# Side-chain choices in a minibinder against a DNA repair protein

This site mixes exposed nonpolar side chains with acidic and other polar groups. The chemical problem is to cover the greasy parts without stripping water from polar groups and leaving them unpaired. The target is a DNA repair protein, possibly just one domain of it, and the binder is a helical minibinder of 94 residues.

Target sequence: MRQRDPNDPDPSSIPMIRENEMIPKEARIDVALEKYLAATPSLQEEISDLSPQEQKQQAQWAFEDEAESRGIEPWELVLELVAESPEELKAMRLEVHQEVAEALGMDLQDYLELNEIDD

Starting binder: SNKPLTEEEKQELLRLLSSLVRAARERPGEAAKKLIKKIAKAIRGIKEGGISTVRDGVRALAEIRAGIEKHFGDDRELAELIERARDVVRRAAQ

The predicted pose of the binder on its target:
């Protein structure tokens, strides 16, 4: 279980120990790539002689190919790998769509319908 | 190239693509809906990390531009907005 910085937004006198929450958005790609490599030992072995930067680049390309073969976007594969439950996966997907709908100035339901996304 | 896009470049692309969607929403028809879907896919890619390099940007914007030329070939507003977005990526490549 990962420890969280206790300076998060409740500075008052009654902090509860809280469960580690969803992986922060900016860390998800690195976690997903680590899990992907752990699940693909043949790729890991194939790239083992490369520099760490080159290994990351090769892993990213293989990851993108995997998403394409599944018919999904790379960010969807990231969420499939980092989510710890079907409920968390659904929440993470909806979070992405809500942010994009807001950026577009669209009502979320209109956005989902236009993009043919089942929530 | 594999050169990373900066955060400033990504934010400018998001602003321009959002403007492009707003403009496309003012057009009727299935071609406009398909265009908006391509733009939304690019926005998701930028925000979620699937579009992170100059090469990713060139590819995504070329697909959008091709859609505009195919179905909205005389539309100056859409053409200007996509070319401004493509200029961000061209400058990033330098």
């Amino acid at each position: 279980m990962r420890q969280r910085d206790p300076n998060d937004p409740d500075p008052s006198s009654i902090p509860m120990i809280r469960e580690n929450e969803m992986i922060p958005k900016e860390a998800r790609i690195d976690v997903a790539l680590e899990k992907y490599l752990a699940a693909t030992p043949s790729l890991q072995e194939e790239i083992s002689d490369l520099s760490p930067q080159e290994q990351k680049q090769q892993a990213q390309w293989a990851f993108e190919d995997e998403a394409e073969s599944r018919g999904i976007e790379p960010w969807e594969l990231v969420l499939e790998l980092v989510a710890e439950s079907p409920e968390e996966l659904k929440a993470m997907r909806l979070e992405v769509h809500q942010e994009v709908a807001e950026a577009l100035g669209m009502d979320l339901q209109d956005y989902l319908e236009l993009n043919e996304i089942d929530d | 190239s594999n050169k990373p896009l900066t955060e400033e470049e990504k934010q400018e692309l998001l602003r321009l693509l959002s403007s492009l969607v707003r403009a496309a929403r003012e057009r009727p028809g299935e071609a406009a809906k398909k265009l908006i879907k391509k733009i939304a896919k690019a926005i998701r890619g930028i925000k979620e990390g699937g579009i992170s390099t100059v090469r990713d940007g060139v590819r995504a914007l070329a697909e959008i531009r091709a859609g505009i030329e195919k179905h909205f070939g005389d539309d100056r507003e859409l053409a200007e907005l996509i070319e401004r977005a493509r200029d961000v990526v061209r400058r990033a490549a330098q």

All structures and binding effects here are model predictions, and experiments might show something different. Each step mutates the baseline, meaning the best design so far, and only improvements carry forward.

## Step 1: R44Q

Binder Arg44, on helix 2, forms a salt bridge with target Glu73, hydrogen bonds to Tyr111 and rests against Trp75 and Val100. With R44Q, predicted binding suffers, so arginine stays. The variant has no reliable pose, but a shorter, neutral glutamine cannot keep the salt bridge, which may explain the loss.

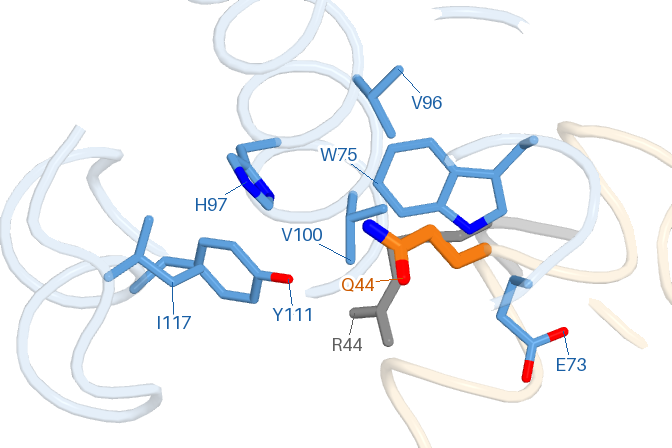
R44Q near target Glu73, Trp75, Val100 and Tyr111, with the old side chain gray, the new one orange and target residues blue. Dashes in these pictures mark polar contacts in a single prediction; the text goes by what most predictions agree on, which may be fewer bonds.

## Step 2: K47V

Binder Lys47, on helix 2, lies against target Glu99. The K47V variant probably binds about as strongly and is set aside. Valine still touches Glu99, and its backbone hydrogen bonds to target Lys25. The positive charge seems to add little here, despite the neighboring acid.

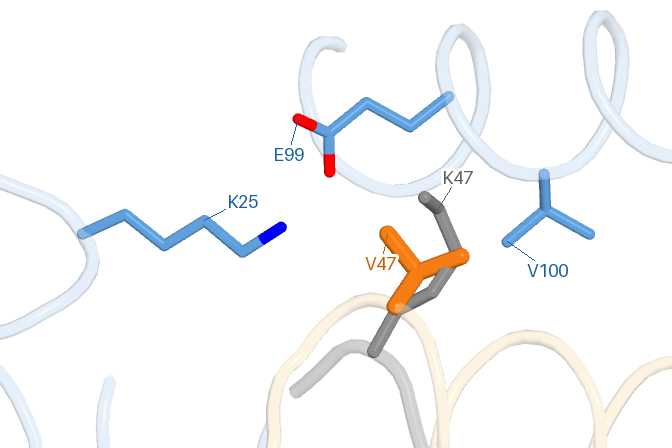
K47V beside target Lys25, Glu99 and Val100.

## Step 3: A40S

Binder Ala40, on helix 2, only grazes target Leu104, Tyr111 and Asn115. With A40S in place, predicted affinity improves greatly, and this becomes the baseline. The new hydroxyl hydrogen bonds to Asn115, probably satisfying a polar group in the interface while adding very little bulk.

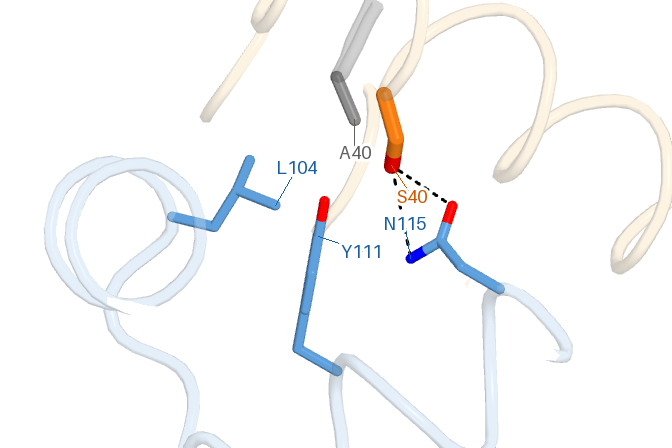
A40S among target Leu104, Tyr111 and Asn115.

## Step 4: K33Y and E48M

Both mutations are on binder helix 2. Lys33 brushes target Leu114, while Glu48 pairs with target Lys25, touches Trp75 and Val96, and sits near the like-charged Glu99. Compared with the baseline, the double mutant shows a large loss of predicted affinity and is dropped.

Binder Tyr33 just reaches target Glu116, and Met48 keeps the nonpolar contacts but loses the salt bridge. This step alone cannot divide the blame.

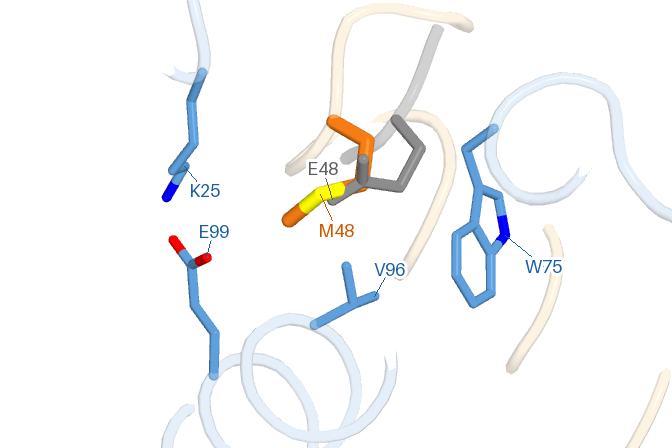
E48M with target Lys25, Trp75, Val96 and Glu99.

## Step 5: R44Y

Tyrosine replaces binder Arg44, the partner of target Glu73, Trp75, Val100 and Tyr111. Against the baseline, R44Y loses on computed affinity and is not kept.

The ring contacts target Trp75, Val96, His97, Val100 and Tyr111, with hydrogen bonds to His97 and Tyr111, while binder Lys41 takes over the Glu73 salt bridge. Apparently these contacts do not make up for arginine's combination of charge and geometry.

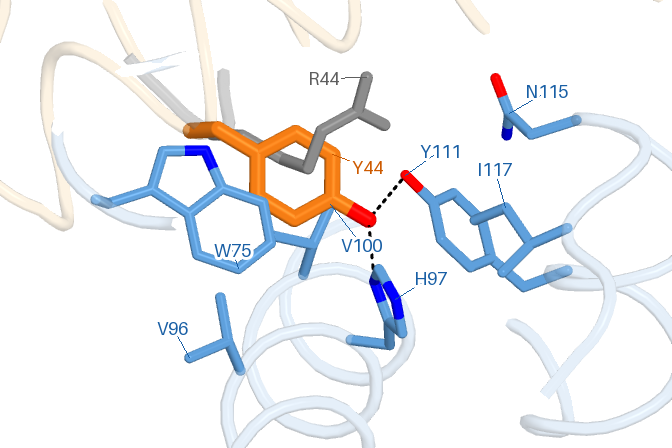
R44Y among target Trp75, Val96, His97, Val100 and Tyr111.

## Step 6: K33Y

Binder Lys33, in light contact with target Leu114, now changes alone. The model suggests that K33Y loosens binding sharply, so lysine stays. No dependable pose emerges, and the old contact does not explain so large an effect. K33Y could account for the loss in step 4, leaving the effect of E48M unknown.

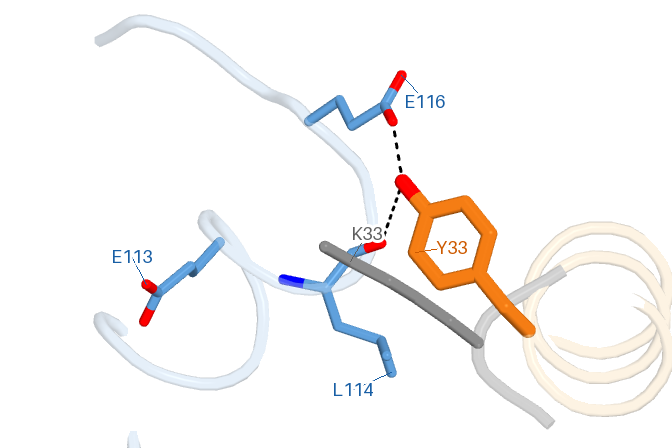
K33Y near target Glu113, Leu114 and Glu116.

## Step 7: R25W

Binder Arg25, on helix 1, lies across target Met106 and Leu114. On substituting tryptophan, predicted binding suffers badly, and the baseline stands. Trp25 touches Met106 but misses Leu114. A rigid, neutral ring may suit this edge of an acidic target less well than a flexible cation.

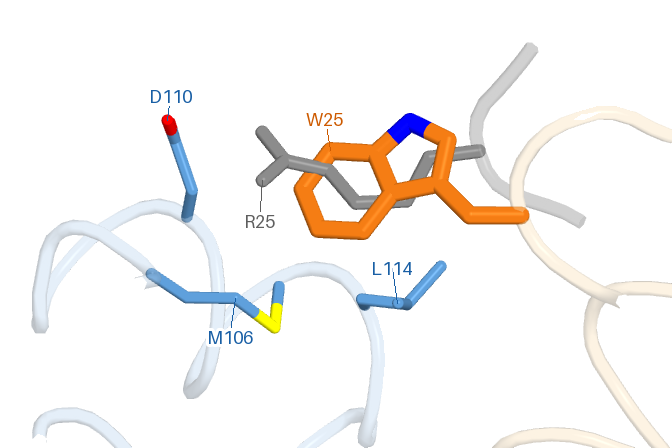
R25W beside target Met106, Asp110 and Leu114.

## Step 8: S40D

Binder Ser40 hydrogen bonds to target Asn115. The S40D variant probably binds far less strongly, so serine is retained. The model cannot place this variant with confidence. Aspartate plausibly adds too much bulk, along with a charge that is costly to bury beside target Leu104 and Tyr111.

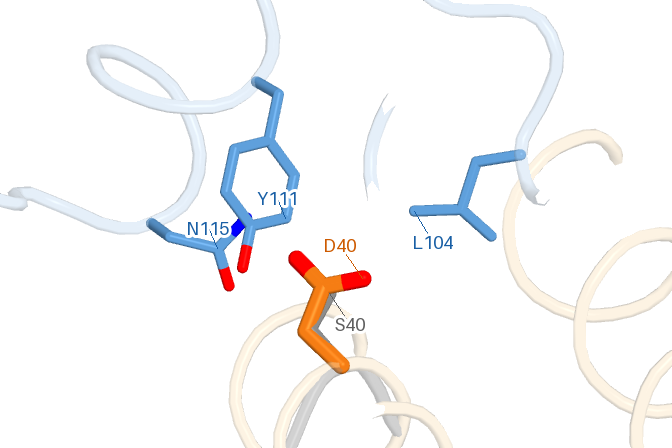
S40D laid onto the earlier design's pose, with target Leu104, Tyr111 and Asn115.

## Step 9: I36T

Binder Ile36, on helix 2, sits against target Leu114. With I36T, predicted affinity worsens greatly, and the mutation is discarded. The bound arrangement is uncertain. Threonine keeps the branching but is smaller and polar, so it likely covers the leucine poorly.

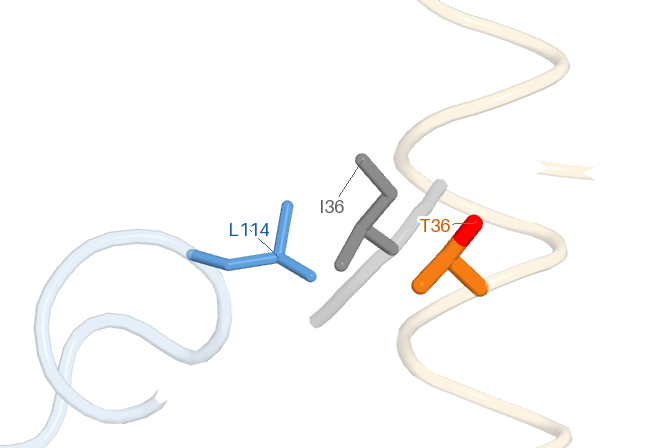
I36T next to target Leu114.

## Step 10: I36M

Methionine now replaces binder Ile36 opposite target Leu114. Relative to the baseline, this binder shows a loss of predicted affinity, so isoleucine stays.

Met36 still meets Leu114, binder Lys37 gains contact with that leucine, and binder Arg44 adds a hydrogen bond to target Asn115. The contacts do not explain the loss, though ordering a more flexible side chain may carry a cost.

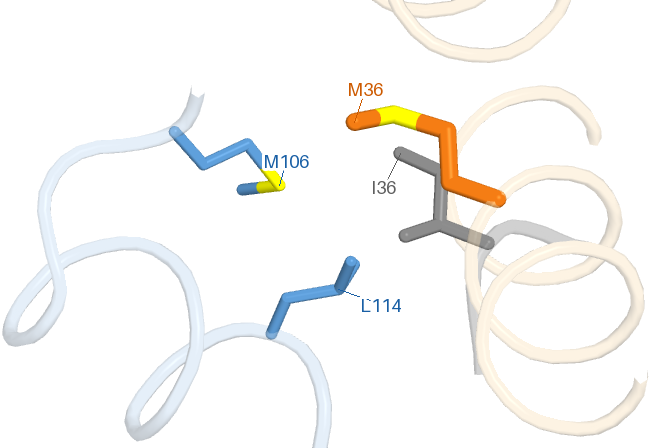
I36M next to target Leu114.

## Step 11: K47L

In this baseline, binder Lys47 touches target Glu99 and Val100. K47L roughly ties on computed affinity and is not adopted. Leucine keeps both contacts and adds a backbone hydrogen bond to target Lys25, while binder Ile43 loses touch with Val100. As with valine, the charge looks dispensable.

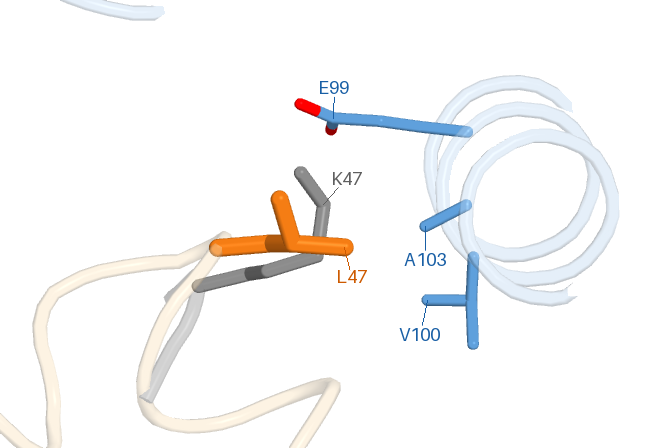
K47L with target Glu99, Val100 and Ala103.

## Step 12: S18N and K37N

Binder Ser18, on helix 1, hydrogen bonds to the backbone of target Ala103. Binder Lys37, on helix 2, contacts target Asn115 and forms a salt bridge with Glu116. The modeled complex suggests that the two mutations greatly loosen binding, and neither is kept.

Asn18 preserves its hydrogen bond and reaches target Leu104, while Asn37 bonds to the Asn115 backbone. The lost salt bridge is a plausible cause, but neither mutation is tested alone.

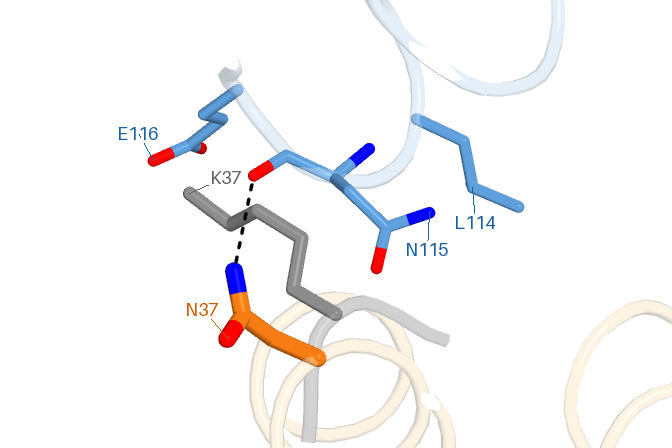
K37N beside target Leu114, Asn115 and Glu116.

## Step 13: R44K

This mutation keeps the charge of binder Arg44, which links target Glu73 and Tyr111 while lying on Trp75 and Val100. With lysine, predicted binding suffers severely, and arginine remains. There is no trustworthy pose to inspect. Taken with glutamine and tyrosine, the result suggests that the site needs arginine's reach and flat, hydrogen-bonding guanidinium group as well as its charge.

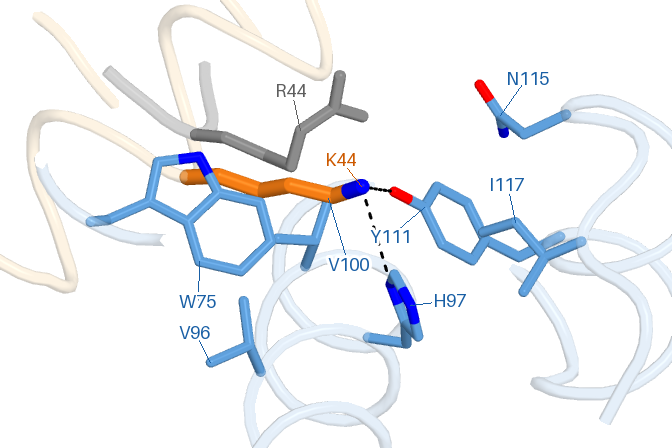
R44K among target Trp75, Val100, Tyr111 and Asn115.

## Step 14: K41N

Binder Lys41, on helix 2, leans on target Glu73. The K41N variant probably binds much less strongly and is rejected. Its placement is unresolved, but a short, neutral amide may lose both contact with Glu73 and attraction to the acidic surface.

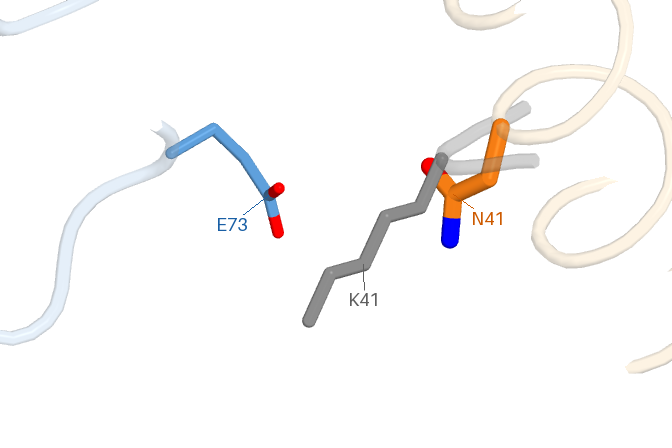
K41N near target Glu73.

## Step 15: S18M

Binder Ser18 changes alone, giving up the hydroxyl at its contact with the target Ala103 backbone. With S18M, predicted affinity is about maintained, and the baseline is unchanged.

Methionine lies against target Ala103 and Leu104, while binder Ile43 loses Leu104 and binder Arg44 loses target Val100. Gains and losses may cancel, and the hydrogen bond appears replaceable.

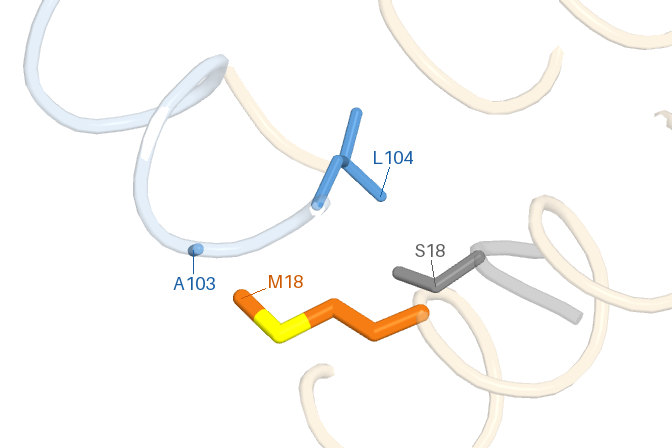
S18M beside target Ala103 and Leu104.

## Step 16: G50F

Binder Gly50 sits in a loop and makes no lasting contact with the target. Compared with the baseline, the binder carrying G50F shows a large gain in predicted affinity and becomes the new baseline.

Phenylalanine nestles among target Ile29, Phe63, Glu64, Pro74, Trp75 and Val78. Burying a ring in this mostly hydrophobic pocket likely far outweighs the contact lost between binder Arg25 and target Met106.

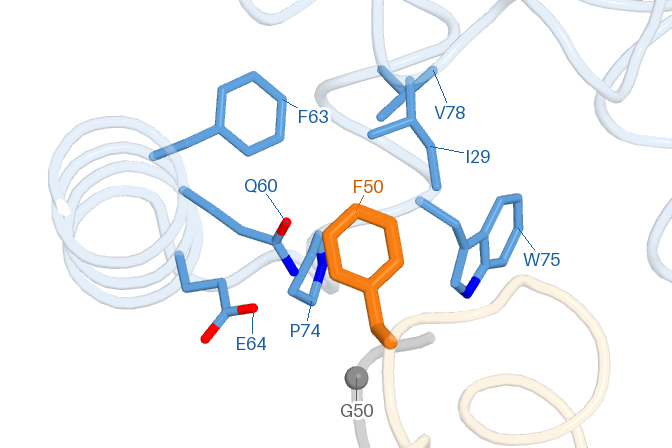
G50F among target Ile29, Phe63, Glu64, Pro74, Trp75 and Val78.

## Step 17: S18A and I43A

Binder Ser18 bonds to the target Ala103 backbone, and binder Ile43, on helix 2, touches target Val100 and Leu104. Against the baseline, the double mutant wins on predicted affinity, and both mutations carry forward.

Both alanines contact Leu104. Binder Val21 gains target Met106, binder Arg25 forms a salt bridge with target Asp110, and binder Lys47 leaves target Glu99. Smaller side chains may let the helices settle differently, though neither mutation can be credited alone.

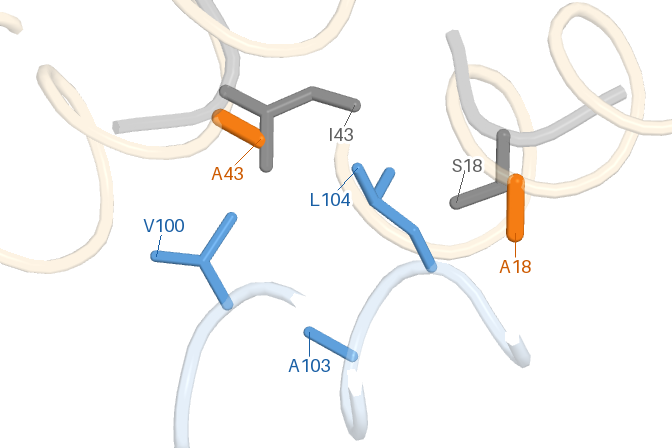
I43A and S18A with target Val100, Ala103 and Leu104.

## Step 18: R25K

Binder Arg25 now touches target Met106 and Leu114 and pairs with Asp110. The modeled complex suggests that R25K leaves binding essentially unchanged, so arginine stays. Lysine keeps the salt bridge and the Leu114 contact, which suggests that either flexible cation will serve.

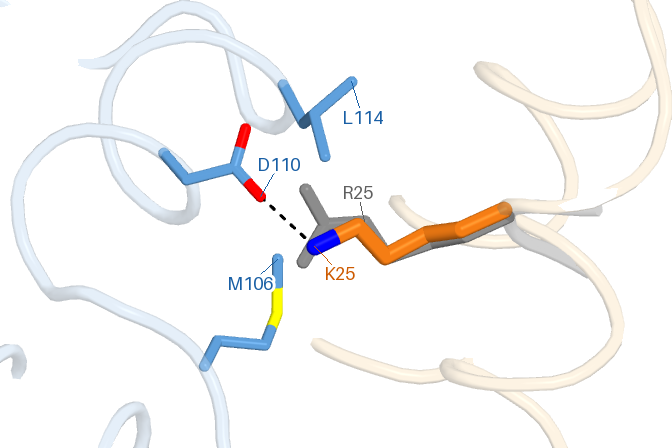
R25K beside target Met106, Asp110 and Leu114.

## Step 19: K37R and V58E

Binder Lys37 contacts target Asn115 and pairs with Glu116, while binder Val58, on helix 3, has no persistent target contact. With both mutations, predicted binding is largely unaffected, and neither is adopted.

Arg37 keeps the salt bridge and hydrogen bonds to the target Leu114 backbone, while Glu58 stays out of the interface. Both may be tolerated, although opposing effects could be cancelling.

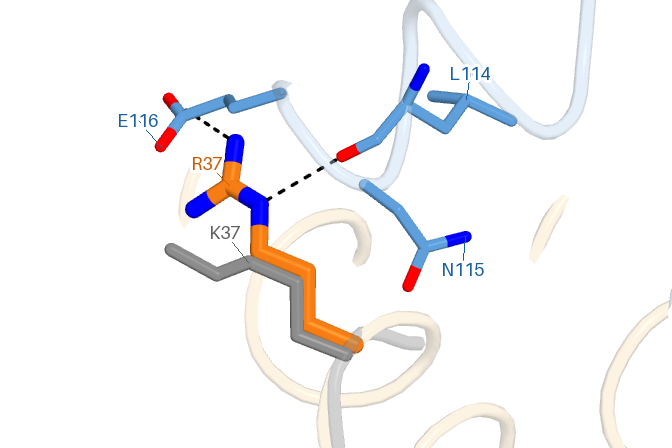
K37R near target Leu114, Asn115 and Glu116.

## What this target wants from a binder

The best design in the series carries S18A, A40S, I43A and G50F, and is predicted to bind far better than the start.

Final binder: SNKPLTEEEKQELLRLLASLVRAARERPGEAAKKLIKKISKAARGIKEGFISTVRDGVRALAEIRAGIEKHFGDDRELAELIERARDVVRRAAQ

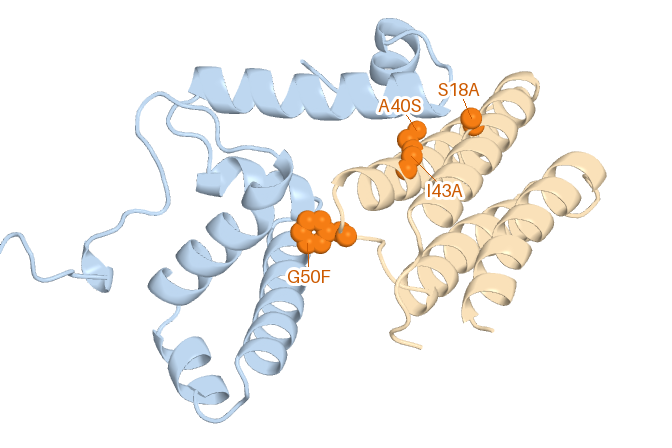
The final complex, with the target pale blue, the binder pale orange and side chains that differ from the start as orange spheres.

The predictions favor phenylalanine at binder position 50, filling the pocket around target Phe63 and Trp75, and a small, neutral serine at 40, facing target Asn115. At 44 they favor arginine specifically, which in the final model links target Glu73, Tyr111 and Asn115. Isoleucine is the preferred cover for target Leu114 at position 36.

Around these, the models favor long, positive binder side chains: lysine at 33 and 41, either cation at 25 for target Asp110, and probably either at 37 for target Glu116. Alanines at 18 and 43 are favored as a pair, joining binder Val21 against target Leu104. Position 47 accepts lysine, valine or leucine, while the value of binder Glu48 and its salt bridge to target Lys25 remains unsettled.

The predictions argue against bulky aromatics at 25 or 33, an acid at 40, threonine or methionine at 36, a short amide at 41, and treating lysine as a substitute for arginine at 44.